Mutating a minibinder against a DUF4159 domain

A tyrosine on a helix near the target's C-terminus stands out in this binding site, where the starting design meets it from two of its three helices. The target is a DUF4159 domain-containing protein from Hyphomicrobiales, and the binder has 67 residues. All structures and binding outcomes here are computed, not measured.

Target: MALGAAALAPPPARAEEPPANRPNGIESALVTRLAYVITGDAAVDEASRAGLTGLTQMLAARTALEPGEPAGIDPTKDELAFYPLIYWPIAPSRPQPAEAAIRRIDAFMRNGGTVLFDTRDGLVARPGAAPTPEALYLRKMLATLEVPELEPVPPDHVLTKAFYLVDSFPGRFGGGQTWVEALPPAGEGAERRPARAGDGVSPIIITGNDLAAAWAIGRRGEPLYPVVGGDQRQREMAFRGGVNIVMYTLTGNYKADQVHVPALLERLGQ

Starting binder: MIRFKLTPEELKEFKEIYEELKEKIKEARETGDSENAANIAILLRAAMRIAFRLGPEFFEEFKEFLR

Predicted structure:
Amino acid sequence: MALGAAALAPPPARAEEPPANRPNGIESALVTRLAYVITGDAAVDEASRAGLTGLTQMLAARTALEPGEPAGIDPTKDELAFYPLIYWPIAPSRPQPAEAAIRRIDAFMRNGGTVLFDTRDGLVARPGAAPTPEALYLRKMLATLEVPELEPVPPDHVLTKAFYLVDSFPGRFGGGQTWVEALPPAGEGAERRPARAGDGVSPIIITGNDLAAAWAIGRRGEPLYPVVGGDQRQREMAFRGGVNIVMYTLTGNYKADQVHVPALLERLGQ
Amino acid sequence: MIRFKLTPEELKEFKEIYEELKEKIKEARETGDSENAANIAILLRAAMRIAFRLGPEFFEEFKEFLR
């Protein structure tokens, strides 16, 4: 019974994830877009798409940027260099990323890109408590990356003043810390740092505040998810934090550009 | 919007890089060089970031250049 009627039951041939909105040619690459990692969890991916749509509209309304629609990306195969920022929500029910995705994200960060990881666990995560599944998932992922030492965003960090003056980065949840690359202590850091200390952009930003949910809008511009706490200013502050994060990635990291741009220009001249 | 200060030397260096990036992007558009689209996108991102650092006038000029 090699090929009976039961063998003709439709395999659930999983269609590939919906095509990412990736650029496919020079004109597509000319548009600035925010990117989110497609996790394969439909609810997470929808929140990411709708969240970045809301943030994109806010950037267009409040800044000089003319951003395109956000792109869902597959880090194993899509070109990451197009994006100033990649939003990576943590979906612990999904497999860890493939090694190829890890290598490509590591290269993206080394080449001046910024990844915003969001554990979305701010409702349950507490200092001193057992780690959430989301936190454990992210720790395992980061153990395979060249991640700098991290610290909570200091009060005077560029992130707090890149566009708006803010003192926190809320999302659907308001209380979590935001983590960035730690700067070395003054004096000692000068001996170990590149000649132009303090001119880089953190390659990594970590939050548990579920930022995409706070930004998420529907077709009529309506919020799709409530924020926890009911304070109508929390969503506005979430958008201001998001604008700051994007503007931060656009206003720094020129040192990485100085290193890599000449090499790229030479290759293109060939 | 907050603009990070550049030293005079950095400003000159970045203006030179910015103009070179624009020339390469222009050449790629004119020839239709889709084989290097990813490399051109990297250069576009770098050019935009440098234009933004140079100031609002340069950023607006860069946006018009892309149109």

Each step mutates the reference, meaning the best design so far. Mutated residues belong to the binder, and the partners they touch belong to the target.

Is predicted binding lost with E30->A + L44->R + I50->L? On helix 2, L44 rests against target L30, while I50 has no steady partner, nor does E30 on helix 1. No, predicted binding rises greatly, and this becomes the reference. R44 keeps the L30 contact and hydrogen-bonds to target T32 and the backbones of A29 and F82. L50 reaches target Y254, and A30 stays uninvolved. Arginine plausibly suits a spot offering both greasy surface and backbone oxygens, though the mutations share the credit.

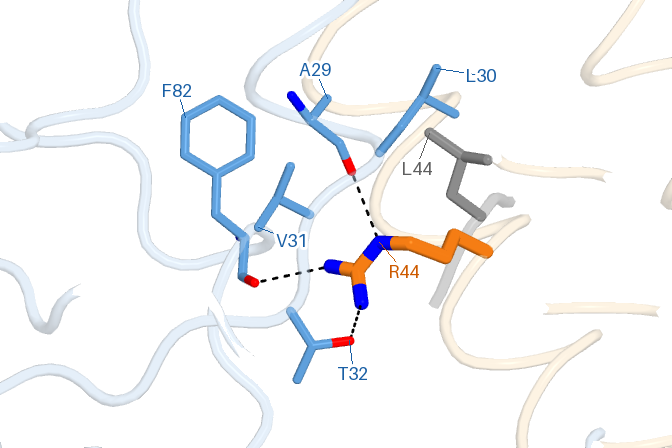
L44->R beside target A29, L30, T32 and F82, with the old side chain gray, the new one orange and target residues blue. These views use one predicted model apiece and draw its polar contacts as dashes; the text counts only contacts that most of the models share.

Could A37->V + N39->Y + K63->W boost modelled binding? On helix 2, A37 touches target G25 and F82, and N39 contacts L264, L268 and R267. On helix 3, K63 bonds to the A64 backbone and pairs with E66. No, predicted binding falls sharply. V37 keeps its partners, Y39 only grazes the target, and W63 lies against E66 without the polar bonds. Poor fit of the larger side chains may be responsible.

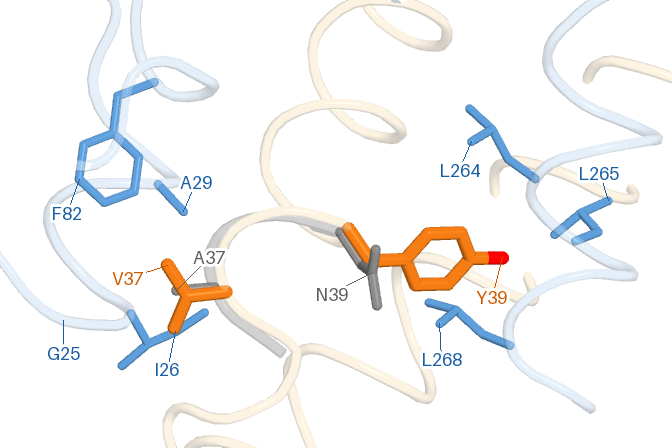
A37->V and N39->Y near target G25, F82, L264 and L268.

Would E13->D + E20->A leave predicted binding unaffected? On helix 1, E13 hydrogen-bonds to target Y254 and E20 lies against L265. No, modelled binding drops steeply. D13 retains the bond, but A20 hardly reaches L265. That points tentatively to position 20, since glutamate's carbon chain can cover a leucine that alanine cannot.

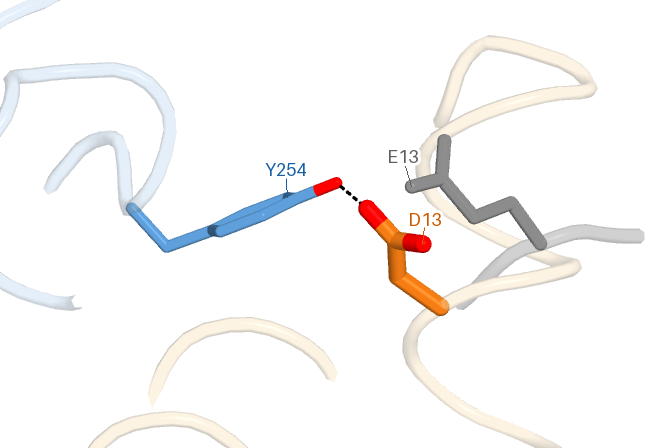
E13->D beside target Y254, with the old binder overlaid on the new pose.

Is R45->S + R49->S + L50->I predicted to bind less or more tightly than the reference? Both of these helix 2 arginines pair with target D257 and bond to backbone, R45 at N111 and R49 at G112 and T249, while L50 touches Y254. Less tightly, by a clear predicted margin. S45 only brushes target N253, S49 bonds to the L250 backbone, and I50 loses Y254. Lost reach and charge are plausible causes.

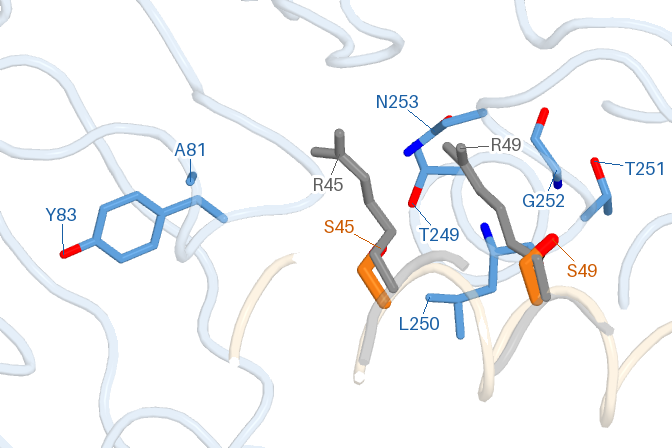
R49->S and R45->S near target A81, T249, L250 and N253.

Does computed binding suffer with M1->Y + A38->F + L50->G? The terminal M1 holds target F163 through backbone and side chain, while on helix 2, A38 touches E79 and L50 touches Y254. Yes, the predicted decline is large, and no reliable bound arrangement emerges. Phenylalanine may crowd a close approach, and glycine both removes a packing side chain and tends to weaken helices.

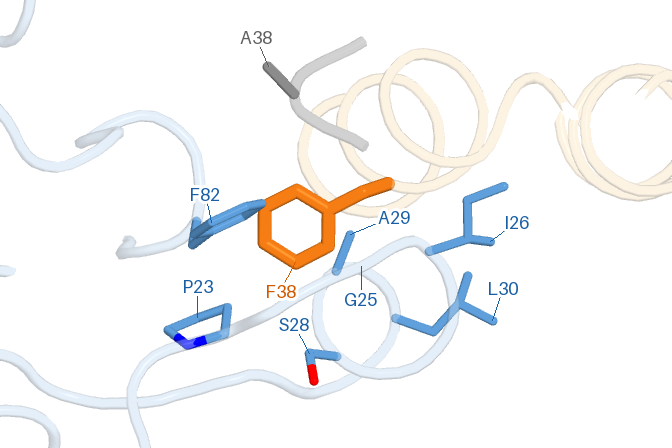
A38->F near target G25, A29 and F82, with the variant overlaid on the earlier pose.

Might E13->R + F59->K + K63->E strengthen predicted binding? E13 bonds to target Y254. On helix 3, F59 nestles against A64, L65 and L250, and K63 pairs with E66. No, computed binding is far worse, and the binder's placement is uncertain. By inference, K59 brings charge into a greasy patch, and E63 faces a like charge on target E66.

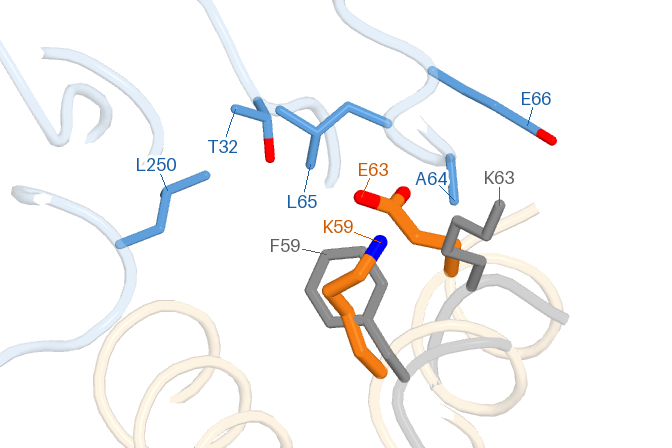
F59->K and K63->E near target A64, L65, E66 and L250.

Is it true that I17->V + I25->Y + R49->N makes no difference? On helix 1, I17 touches target Y254 and I25 grazes L30, while R49 links the G112 and T249 backbones with D257. No, predicted binding drops heavily, leaving no dependable model of the complex. Asparagine, like serine, probably cannot span arginine's partners, although either other mutation could contribute.

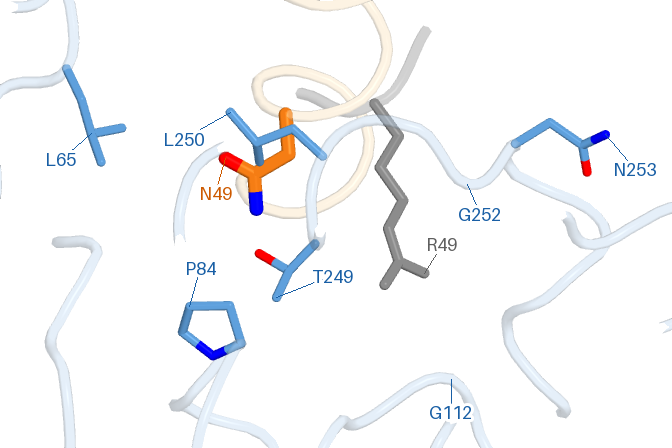
R49->N near target G112, T249 and L250, with the variant overlaid on the earlier pose.

Is E13->D + K63->Q expected to be a weaker or stronger binder? E13 bonds to target Y254, and K63 to the A64 backbone and E66. Stronger, the prediction says, and it becomes the reference with both mutations. D13 has no steady partner, while Q63 lies along target A64, L65 and E66 and bonds to the E66 backbone. Neither the salt bridge nor position 13's bond seems essential. Aspartate's acceptability here adds suspicion that E20->A caused the earlier drop.

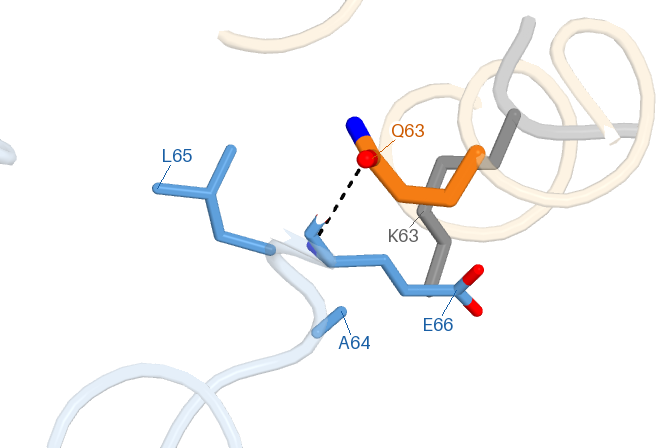
K63->Q beside target A64, L65 and E66.

Is modelled binding lost with K24->M + R29->N? On helix 1, K24 touches target L265, and R29 pairs with E27 and covers L30. No, predicted binding is about the same, and the reference stays. M24 leaves the interface, and N29 only skims target I26 and L30. The old contacts appear dispensable.

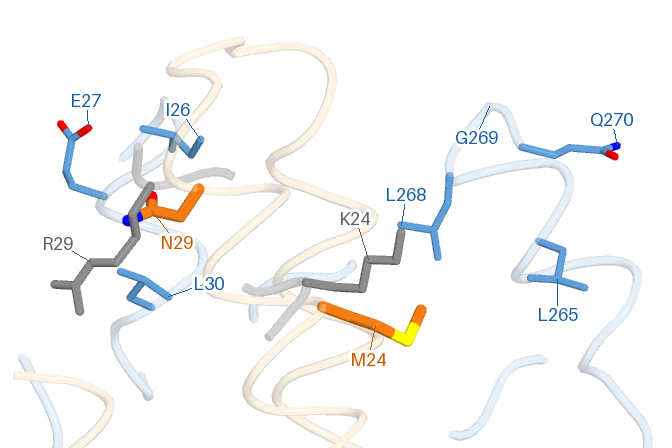
K24->M and R29->N near target I26, E27, L30 and L265.

Could D33->E + I40->R + R45->S improve computed binding? The loop residue D33 grazes target I26, I40 on helix 2 sits against I26 and A29, and R45 now bonds to the A81 and G112 backbones. No, predicted binding falls a long way, with no trustworthy placement. A long, charged side chain in I40's hydrophobic seat is a plausible cause, but it is not tested alone.

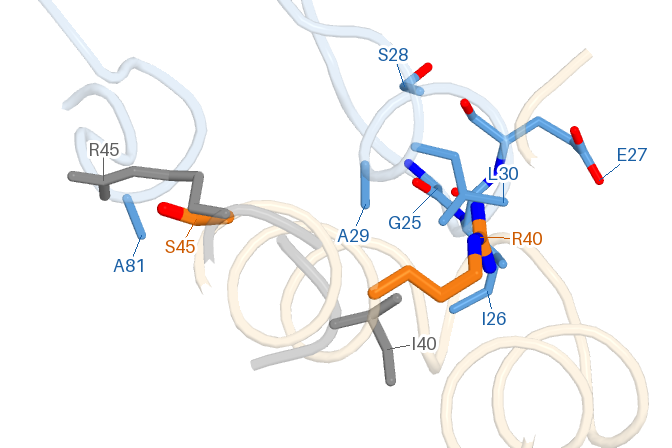
R45->S and I40->R near target I26, A29 and A81, with the variant overlaid on the earlier pose.

Would predicted binding be unchanged by M1->L + F52->I? M1 rests on target F163, and F52 on helix 2 spans M247, L250 and T251. No, modelled binding is much weaker. L1 merely brushes target A162, I52 keeps only T251, and the binder's I2 loses its backbone bond to A162. Both replacements are hydrophobic, so shape and reach probably matter too.

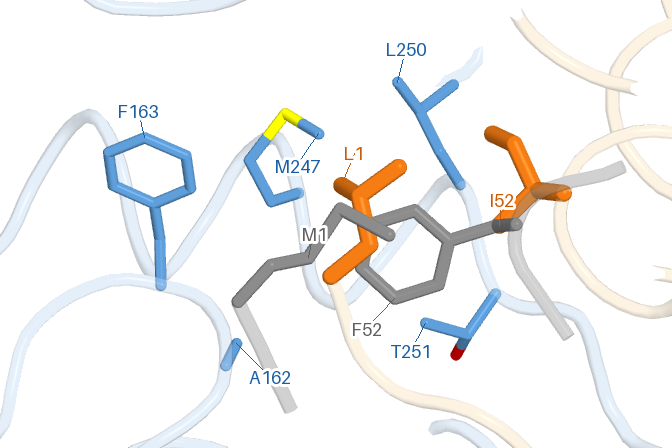
F52->I and M1->L near target A162, F163, M247, L250 and T251.

Is F14->Y + R67->H predicted to bind less or more tightly? F14 on helix 1 touches target Y254, and the terminal R67 forms a salt bridge with E66. About equally in the prediction, so the reference stands. Y14 still meets Y254, and H67 hydrogen-bonds to E66. Each replacement keeps its partner, which may explain the tolerance.

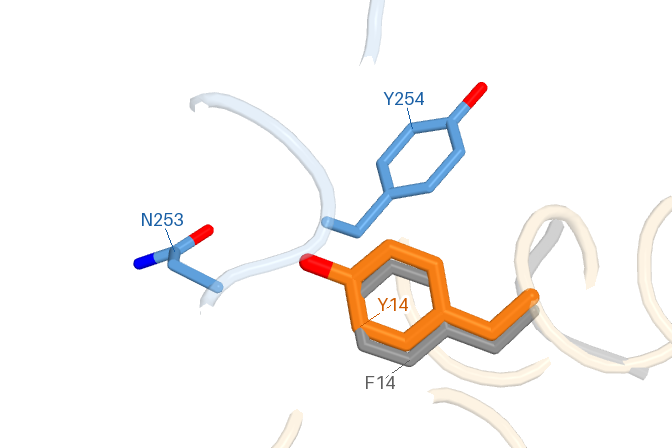
F14->Y beside target N253 and Y254.

Does modelled binding decline with I42->Y + R44->S + M48->V? On helix 2, I42 touches target A81 and L264, R44 bonds to the A29, V31 and F82 backbones, and M48 touches L65 and L250. Yes, predicted binding declines sharply. Y42 finds target D257 and H260, but S44 makes none of arginine's bonds and V48 loses L65. The new contacts apparently cannot offset the shortened side chains.

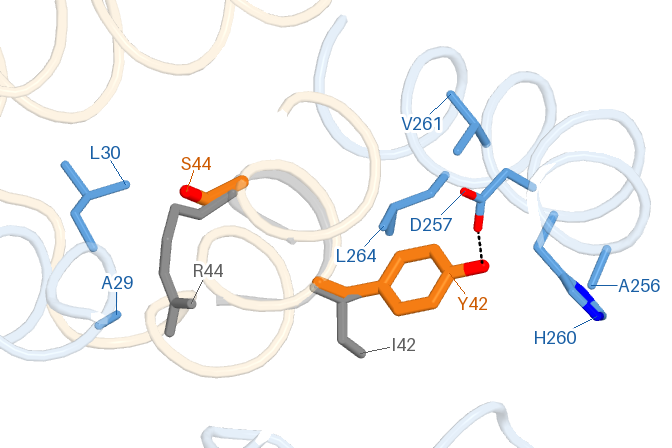
I42->Y and R44->S near target A29, L30, D257, H260 and L264.

Could I2->W + R67->F raise predicted affinity? Near the N-terminus, I2 touches target K161 and A162 and pairs backbones with A162, while R67 pairs with E66. No, computed affinity is far lower. W2 finds no steady partner, the binder's M1 and F4 lose their contacts, and F67 only grazes the target. Tryptophan may dislodge the N-terminal segment, though losing a polar partner for E66 could also matter.

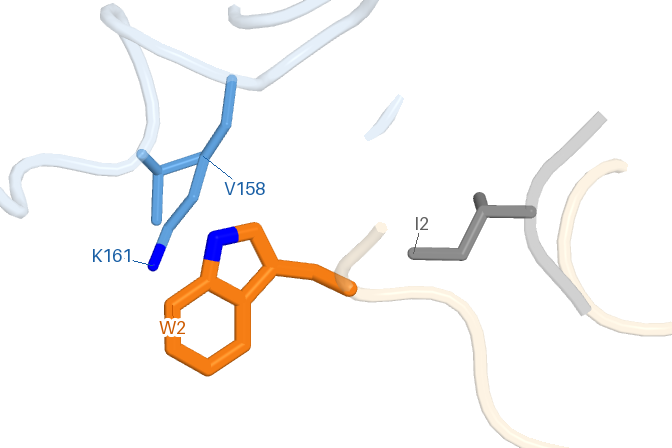
I2->W near target V158 and K161, with the old binder overlaid on the new pose.

Is it true that R45->I + Q63->F leaves computed binding unaffected? R45 bonds to the target's A81 and G112 backbones, and Q63 lies along A64, L65 and E66. Yes, predicted binding is essentially level, and the reference remains. I45 meets target P84, and F63 covers the same residues as glutamine. Packing may substitute for hydrogen bonds here, which also cautions against blaming bulk at position 63 for the tryptophan variant's decline.

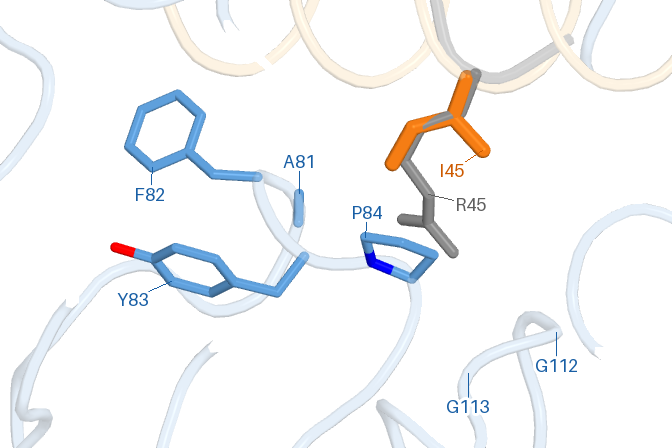
R45->I beside target A81, P84 and G112.

The best design carries E13->D + E30->A + L44->R + I50->L + K63->Q and is predicted to bind far better than the start.

Final binder: MIRFKLTPEELKDFKEIYEELKEKIKEARATGDSENAANIAILRRAAMRLAFRLGPEFFEEFQEFLR

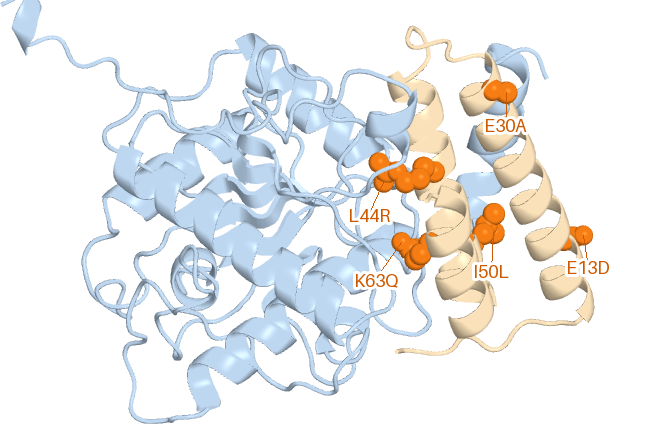
The final complex, with the target pale blue, the binder pale orange and side chains that differ from the start as orange spheres.

Because the mutations come in groups, advice on single positions is inference. The predictions favor a binder anchored by helix 2, with arginines at 44 and 49 reaching target backbone around A29 and F82, and around G112 and T249. They favor hydrophobic side chains fitted to their partners: binder I40 on target I26 and A29, L50 on Y254, and M48, F52 and F59 across the patch around L250. At the margins, they favor keeping binder M1 and I2 against target K161 to F163, E20's reach to L265, and glutamine or phenylalanine at 63.

Binder positions 24, 29 and 45 appear more forgiving, as do conservative changes at 13, 14 and 67. The predictions disfavor variants that shorten arginine 44 or 49, put charge at 40 or 59, add bulk at 37 to 39, or reshape the N-terminal residues.